# Nanobody substitutions against a YcfA-like protein

A phenylalanine on one strand of the YcfA-like protein offers a binder both an aromatic ring to pack against and a backbone to hydrogen-bond with. Around it on the target lie valines, arginines and a loop bearing two acidic residues. The binder is a 125-residue nanobody (VHH). All structures and binding effects here are computed, not measured.

Target sequence: MSKLPVISGKECIKALKKVGFVVFRQRGSHITMIREDPQCQVTIPNHKTVAKGTLRAIIRQADLTVDEFTKLL

Starting nanobody: QVQLVESGGGSVQAGGSLRLSCAASGKTSSIRIMGWFRQAPGKEREGVAALAVRTGGTYYADSVKGRFTVSLDNAKNTVYLQMNSLKPEDTALYYCAAVTFSGSLGFLADQESYWGQGTQVTVSA

Computed backbone of the complex, before any changes:
């Protein structure tokens, strides 16, 4: 089982930008990102620390493994 | 560098329509996403509609779905926003944006964002 990193929302957003996500909108502390192909929308809580369950869901929605995501950090 | 020029803003009564245009020039071949953002006084800039250049996929804020349509003329590198059934809460400065991608790895990309000067849309009750 791959070890899930402990990161901020800013770090998560920066990592996802490397694989084609762009920021689309912000509502309060939540940032929506979109990717062209494959088409995808994810929402990132822009907090000091992203809850592990939330981060796991984001990585899955982006069609990444934890290892692949960690390489973007 | 990419330059973006918006046009088509103006004043209209609630229920009316406007069509915004945004022409891109410069190094446009690397543009992957074009879209529209808006900023009302005292609020943060937010995405309204976006279009993926390669695939034609579209994205809309929930508040505009069914009323606004984003489209692209690839030959002219021009993105449009057709705004129907306008409401006073649509009043804002509307910005065109483009995102370019570059990178040396298959899925890793460096992004650059480019913005137009903004065009005012005012919807009166």
């Amino acid at each position: 089982m791959s070890k899930l990193p402990v990161i901020s929302g800013k770090e998560c957003i920066k990592a996802l930008k490397k694989v084609g996500f762009v920021v689309f909108r912000q509502r309060g502390s939540h940032i929506t990102m979109i990717r062209e192909d494959p088409q995808c929308q994810v929402t990132i809580p822009n907090h000091k620390t992203v809850a592990k369950g939330t981060l796991r869901a984001i990585i899955r929605q982006a069609d990444l493994t934890v290892d692949e995501f960690t390489k973007l950090l | 560098q990419v330059q973006l020029v918006e046009s088509g803003g103006g004043s209209v009564q609630a229920g009316g329509s406007l069509r915004l245009s945004c022409a891109a020039s410069g190094k446009t071949s690397s543009i992957r996403i074009m879209g529209w953002f808006r900023q009302a006084p005292g609020k943060e800039r937010e995405g309204v509609a976006a279009l993926a250049v390669r695939t034609g996929g579209t994205y809309y804020a929930d508040s505009v779905k069914g009323r606004f349509t984003v489209s692209l003329d690839n030959a002219k590198n021009t993105v449009y926003l057709q705004m129907n059934s306008l409401k006073p809460e649509d009043t804002a400065l509307y910005y065109c944006a483009a995102v370019t991608f570059s990178g040396s790895l298959g899925f890793l990309a460096d992004q650059e964002s480019y913005w137009g000067q903004g065009t005012q849309v005012t919807v009166s009750a």

Numbering is sequential along each chain and follows no antibody scheme. In the starting model, binder framework residues F37 and G47 meet that phenylalanine, target F24, while binder E46 forms a salt bridge with target R25. CDR1 and CDR2 approach the acidic loop, and CDR3 lies around target residues 17 to 22. Each mutant is made from the incumbent, the best design so far, and compared with it.

## Y59R and L108F

Binder Y59, in CDR2, packs against target I34 and Q39 and hydrogen-bonds to the R35 backbone. L108, in CDR3, touches target L72. This mutant is predicted to bind more weakly than the incumbent. It has no reliable pose, so its contacts are unknown. A charged arginine may be a poor neighbor for hydrophobic I34, but L108F could also contribute.

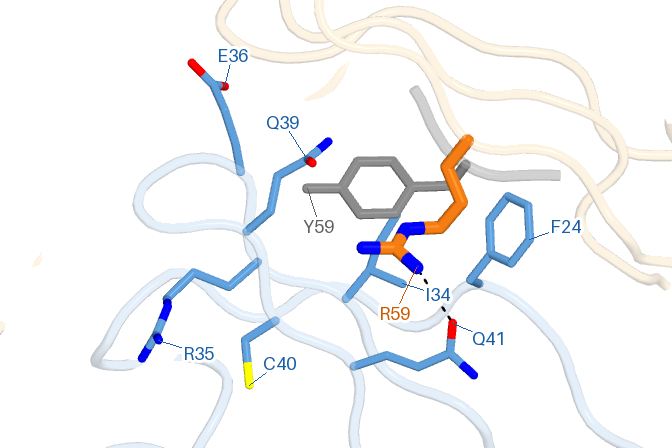
Y59R near target I34, R35 and Q39, with the old side chain gray, the new one orange and target residues blue. Throughout, dashed lines are the polar contacts of just the one model drawn; a bond that most other predictions lack is treated as absent in the text.

## F107E and L108T

These CDR3 neighbors rest on target V19 and L72, respectively. The complex with both substitutions is predicted to be about as tight as the incumbent's. Neither new residue keeps a steady contact, which suggests that the two hydrophobic contacts add little.

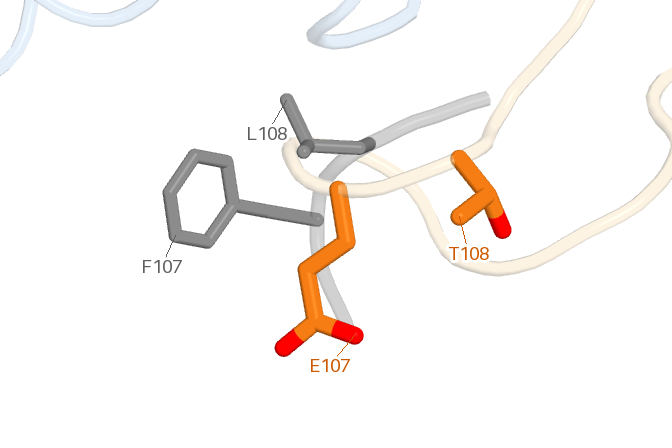
F107E and L108T, with the old binder laid onto the new pose and no target residue close enough to draw.

## L108R and Q111R

L108 touches target L72, while Q111, also in CDR3, lies against target K17 and hydrogen-bonds to the backbones of K17 and F21. With two arginines here, the nanobody is predicted to be a poorer binder than the incumbent. No dependable pose emerges. Added positive charge near the target's lysines might be unfavorable in this setting, though neither arginine can be singled out.

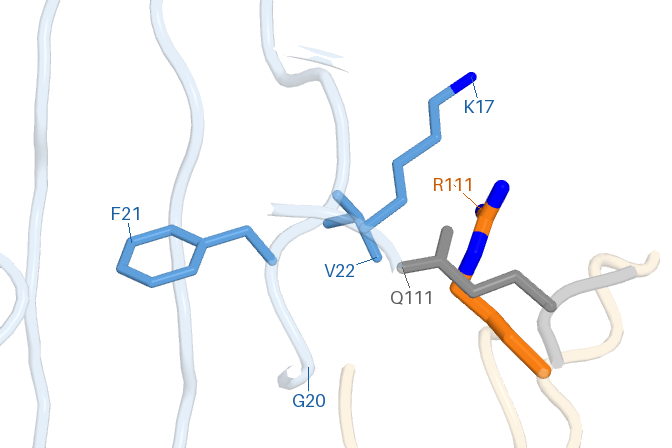
Q111R beside target K17, G20, F21 and V22.

## T55S and Y59R

In CDR2, T55 packs against target D37, and Y59 spans target I34, R35 and Q39. In this model, the pair appears to leave the binder much worse at binding, with no settled pose. Y59R is common to two weakened mutants, which points toward it, although losing the threonine's methyl group may add to the cost.

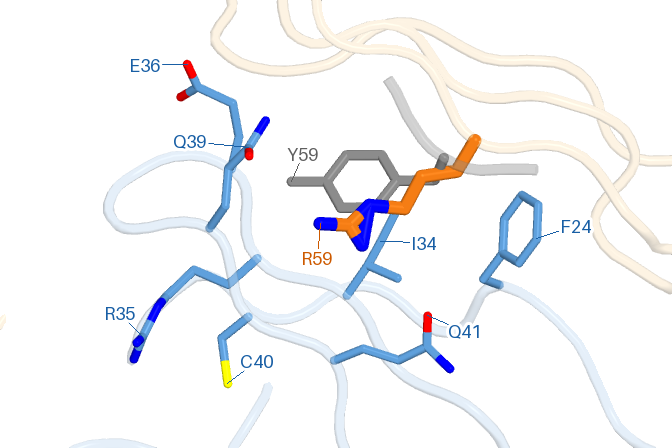
Y59R among target F24, I34, R35 and Q39.

## T58K and F107G

T58, in CDR2, only grazes target Q39, and F107 rests on target V19. Against the incumbent, predicted binding is equivalent. K58 still just brushes Q39, and G107 has only a marginal contact with target K18. Since glycine has no side chain, the ring at 107 looks dispensable.

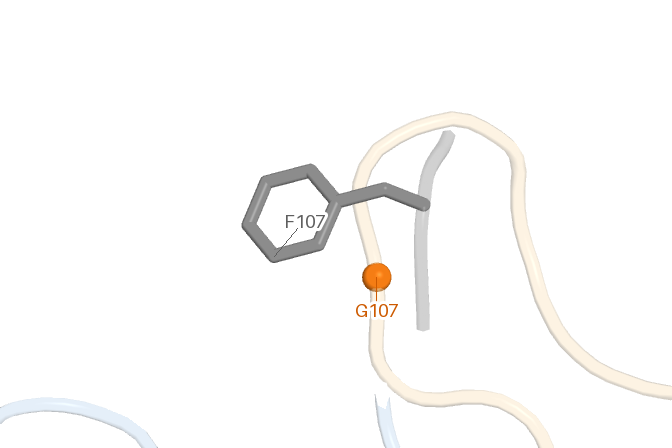
F107G, with the old binder superposed on the new pose and no target residue within drawing range.

## A52P and F107Y

A52, in CDR2, sits against target E36, and F107 against target V19. The modelled complex is likely no tighter or looser than the incumbent's. P52 keeps the E36 contact, so a compact proline seems to fit, while Y107 only skims target K18 and V19. Binder Y59 gains packing with target F24 and a hydrogen bond to the C40 backbone, without evident benefit.

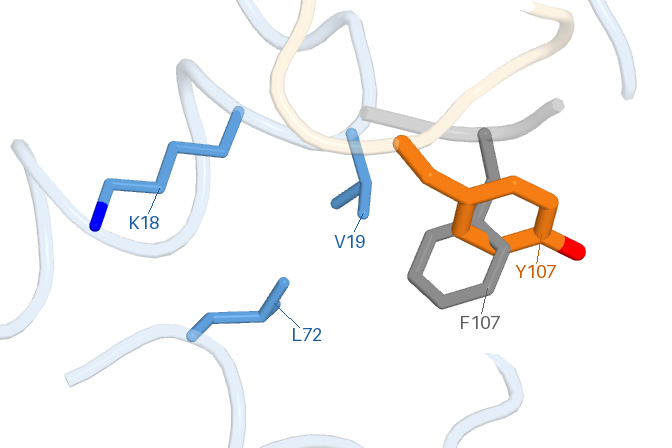
F107Y near target K18, V19 and L72.

## T55N and Y59E

These substitutions replace the threonine on target D37 and the tyrosine on target I34 and Q39. The result is predicted to be a far poorer binder than the incumbent, and the model cannot place it with confidence. Glutamate would set a charge beside I34 and near the acidic loop. Both charges at 59 now accompany losses, though always with a second substitution.

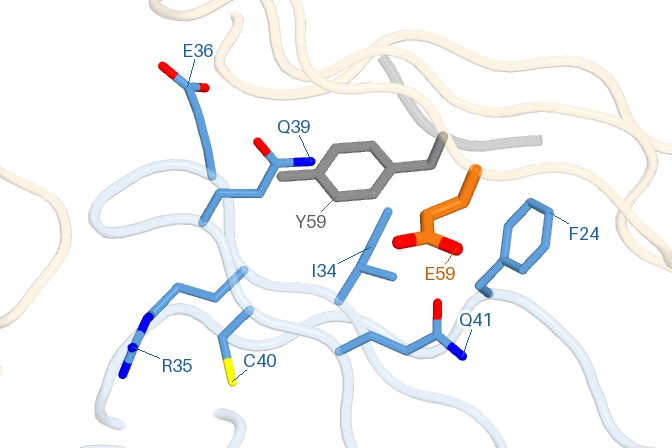
Y59E with target I34, R35, E36 and Q39.

## Y59G and F101M

Y59 covers target I34 and Q39, and F101, in CDR3, packs against target G20 and V22. In this model, replacing both rings appears to weaken binding greatly. No trustworthy pose results. Glycine supplies nothing to cover I34, a plausible cause that cannot be separated from F101M.

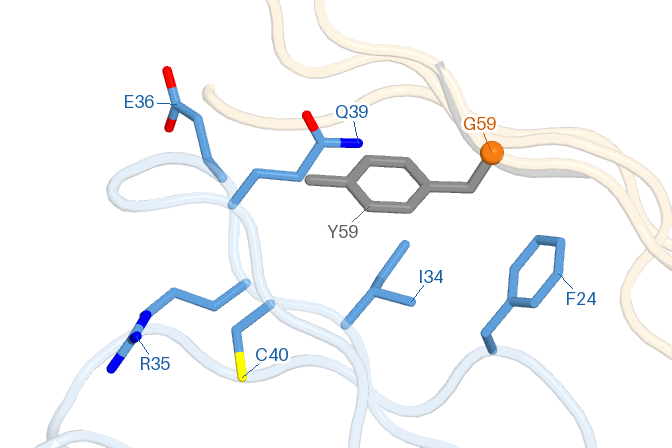
Y59G laid onto the earlier design's pose, near target F24, I34, R35 and Q39.

## A52P and L108T

A52 contacts target E36, and L108 contacts target L72. Compared with the incumbent, computed binding is about the same. P52 stays on E36, joined by binder T55, and Y59 adds a hydrogen bond to the target C40 backbone. T108 makes no lasting contact, and the backbone bond to target K18 passes from binder A109 to G106. This part of CDR3 seems able to rearrange at little cost.

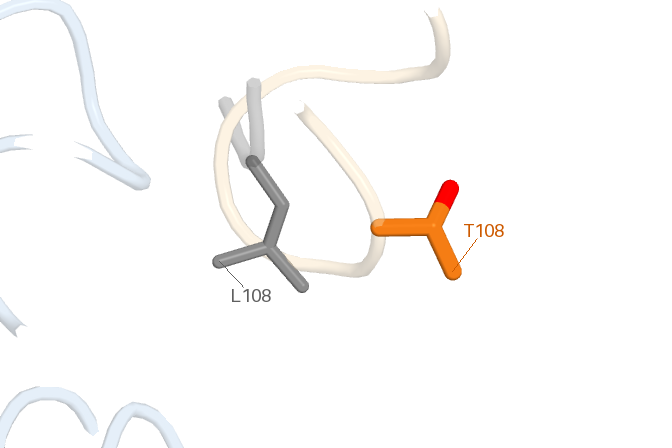
L108T, with the old binder overlaid on the new pose and no target residue near enough to show.

## Y59I and F101Y

Y59 packs on target I34 and Q39 and bonds to the R35 backbone, while F101 lies over target G20 and V22. The mutant's complex is predicted to be looser than the incumbent's, and its pose is uncertain. Isoleucine cannot make the tyrosine's hydrogen bond, and Y101 brings a hydroxyl to a nonpolar spot. Either change might matter.

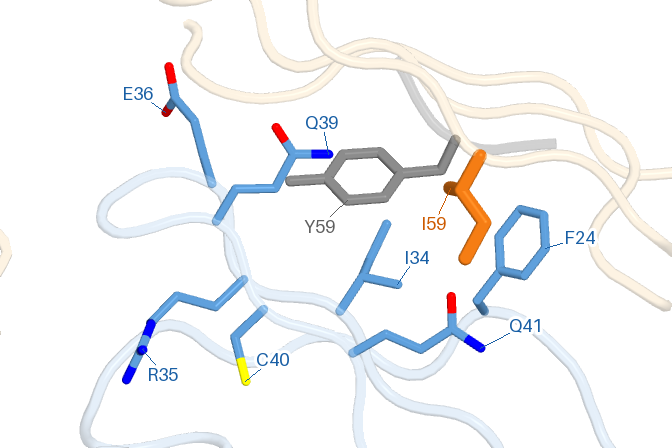
Y59I alongside target F24, I34, R35 and Q39.

## F101Q and Q111Y

F101 covers target G20 and V22, and Q111 hydrogen-bonds to the target backbone at K17 and F21. With these substitutions, the nanobody is expected to be a poorer binder than the incumbent. There is no reliable pose to inspect. The pair may give up both hydrophobic cover on V22 and the glutamine's hydrogen bonds.

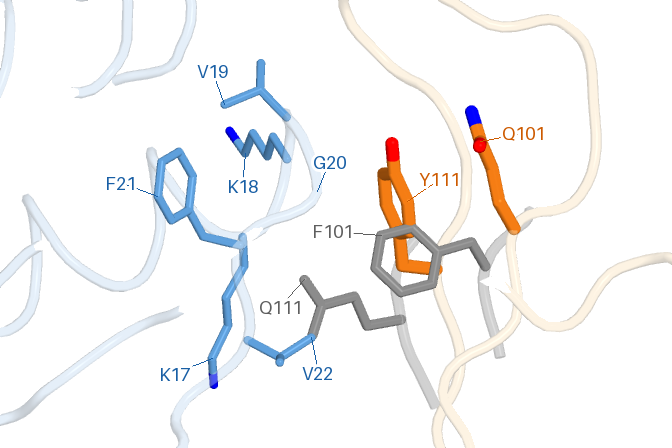
F101Q and Q111Y with target K17, G20, F21 and V22.

## Y59I and A109Y

Y59 sits on target I34 and Q39, and A109, in CDR3, makes a backbone-to-backbone hydrogen bond with target K18. In this model, the pair appears to leave binding no better or worse. I59 packs against target F24 and I34, while Y109 keeps the K18 bond and adds contacts with V19 and G20. Binder R54 loses its links to target E36 and D37. A hydrophobic substitute at 59 can apparently serve, though the new packing at 109 may be offsetting a loss.

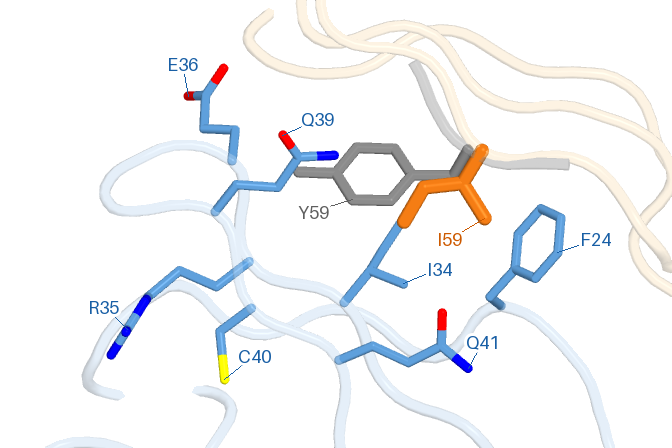
Y59I next to target F24, I34 and Q39.

## T100V and E112F

Neither of these CDR3 residues has a steady contact with the target. Against the incumbent, predicted binding is far stronger, and this mutant becomes the incumbent.

F112 now packs against target V22, whereas V100 still makes no steady contact. Trading a carboxylate for a ring beside a hydrophobic valine is the likeliest explanation, but V100 could help by shaping the loop. Binder I33 moves from V22 to target I34, and binder D110 comes to rest on target K17. R54 loses its backbone hydrogen bond to target E36 and its salt bridge with D37.

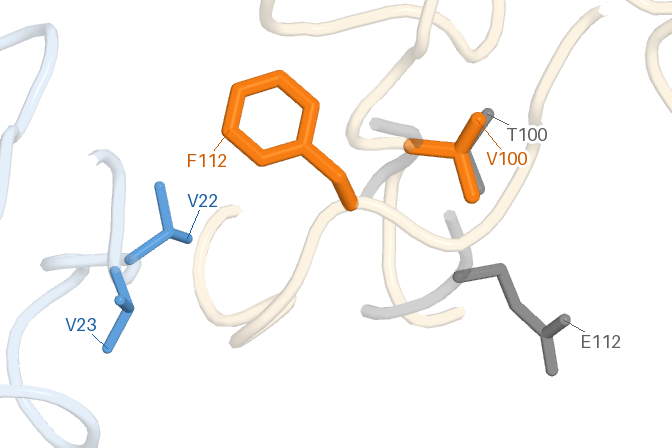
T100V and E112F near target V22 and V23, with the old binder laid onto the new pose.

## A109L and Q111R

In the new incumbent, A109 and Q111 only graze target V22. The complex with both replaced is predicted to be tighter, so these substitutions are carried forward too. L109 and R111 remain just as peripheral, and the only added contact is binder I33 on target E36, so the contacts do not explain the gain well. Q111R earlier accompanied a loss, but with a different partner and when Q111 still had backbone hydrogen bonds to give up.

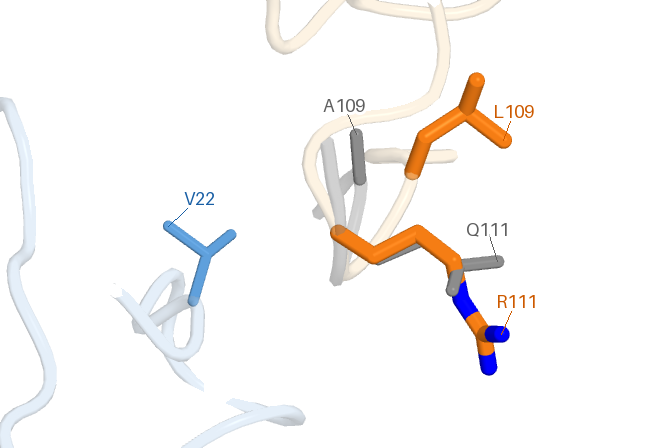
A109L and Q111R beside target V22.

## F101E and L105T

Neither F101 nor its CDR3 neighbor L105 holds a steady target contact in the incumbent. The mutant is predicted to be on par with it as a binder. Both new residues also lack steady contacts, and binder I33 loses its packing on target I34. Position 101 probably accepts a charge because it no longer covers V22.

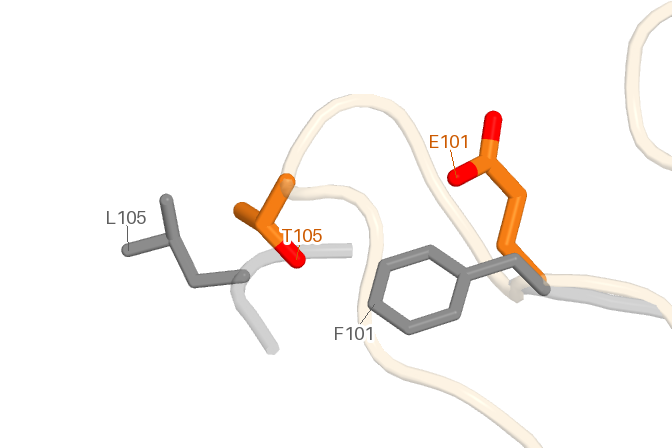
F101E and L105T, with no target residue close enough to appear.

## R54N and G57R

In the incumbent's CDR2, R54 forms salt bridges with target E36 and, once again, D37. G57 lightly brushes target Q39. In this model, the substitutions appear to leave the binder much worse at binding, without a convincing pose. Neutral asparagine cannot form salt bridges, and an arginine at 57 does not seem to stand in. It may itself crowd the loop.

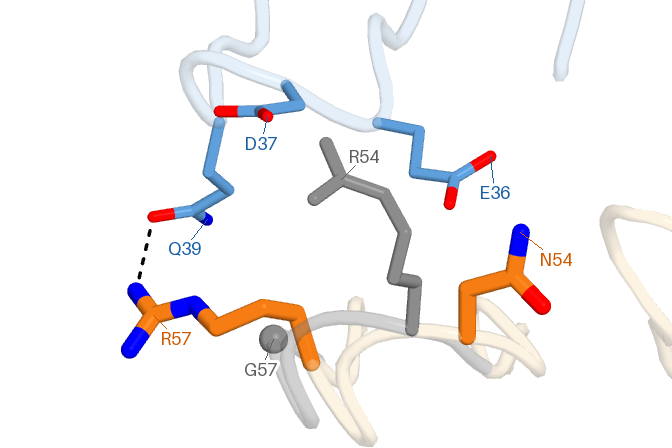
R54N and G57R facing target E36, D37 and Q39.

## A50M and T58N

In CDR2, A50 packs against target F24, and T58 makes a backbone hydrogen bond to target Q39. Relative to the incumbent, predicted binding is far weaker, and no pose is dependable. Methionine may be too large for the space beside F24. Position 58 tolerated lysine in the starting design, which makes A50M the likelier cause without isolating it.

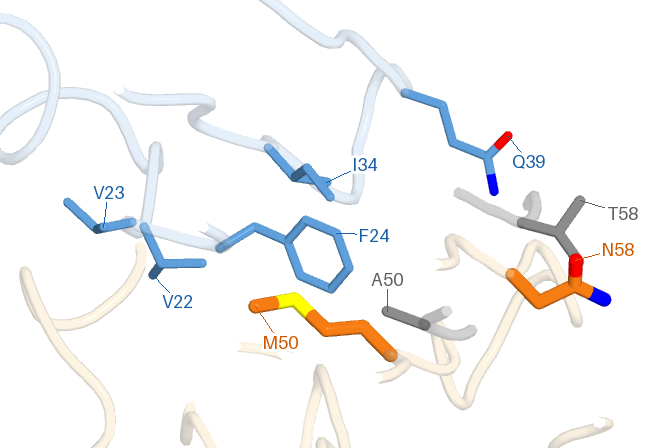
A50M and T58N with target F24, I34 and Q39.

## I33A and R54L

I33, in CDR1, packs against target I34 and E36, and R54 pairs with target E36 and D37. The mutant's complex is predicted to be much looser than the incumbent's. The model finds no firm placement for it. Alanine offers less packing surface, and leucine removes the charge facing the acidic loop. Both R54 replacements accompany large losses, suggesting that this charge matters.

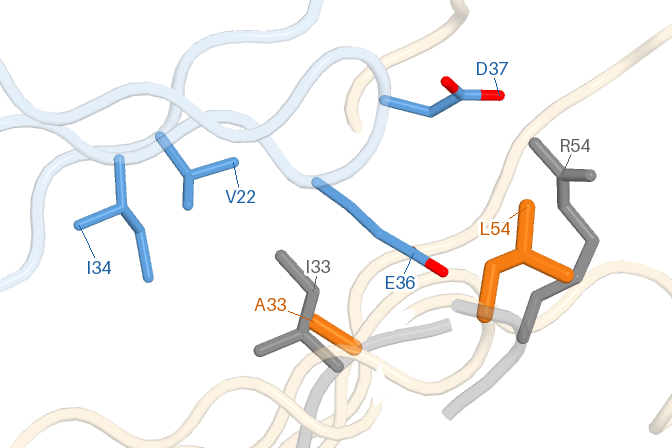
I33A and R54L near target V22, I34, E36 and D37.

## The resulting design

The best design carries T100V, A109L, Q111R and E112F, all in CDR3. It is predicted to bind far better than the starting nanobody, with moderate confidence in the modelled interface.

Final sequence: QVQLVESGGGSVQAGGSLRLSCAASGKTSSIRIMGWFRQAPGKEREGVAALAVRTGGTYYADSVKGRFTVSLDNAKNTVYLQMNSLKPEDTALYYCAAVVFSGSLGFLLDRFSYWGQGTQVTVSA

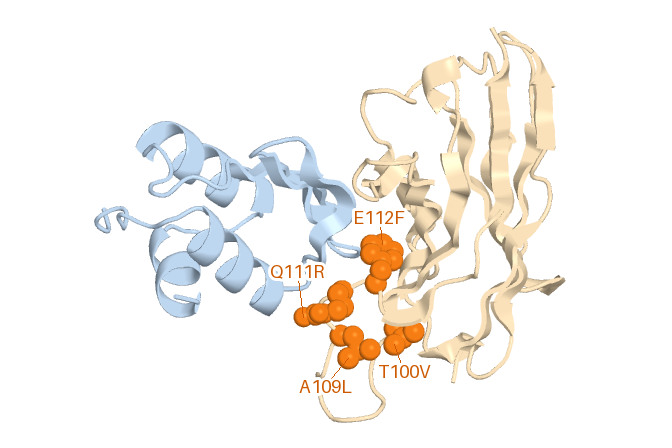
The final complex, with the target pale blue, the binder pale orange and side chains that differ from the start as orange spheres.

## What this target wants from a binder

The predictions favor hydrophobic cover on the target's strands, with complementary charges alongside. Because substitutions come in pairs, the role of each is an inference.

Target V22 is best served by binder V99 and an aromatic ring at 112. Target F24 sits against binder F37 and a small residue at 50, and its backbone bonds to G47. Binder E46 pairs with target R25, although binder R38 places a like charge nearby. The acidic loop at E36 and D37 favors arginine at binder 54. Target I34 suits hydrophobic side chains at binder 33 and 59, where tyrosine also bonds to the R35 backbone and isoleucine holds level in just one pairing.

The predictions argue against charge or glycine at 59, a neutral residue at 54, and probably bulk at 50 or a smaller side chain at 33. Positions 107 and 108 accept several replacements, and 101 and 105 tolerate polar residues in the final design. Leucine at 109 and arginine at 111 are favored together in that setting, for reasons the contacts leave open.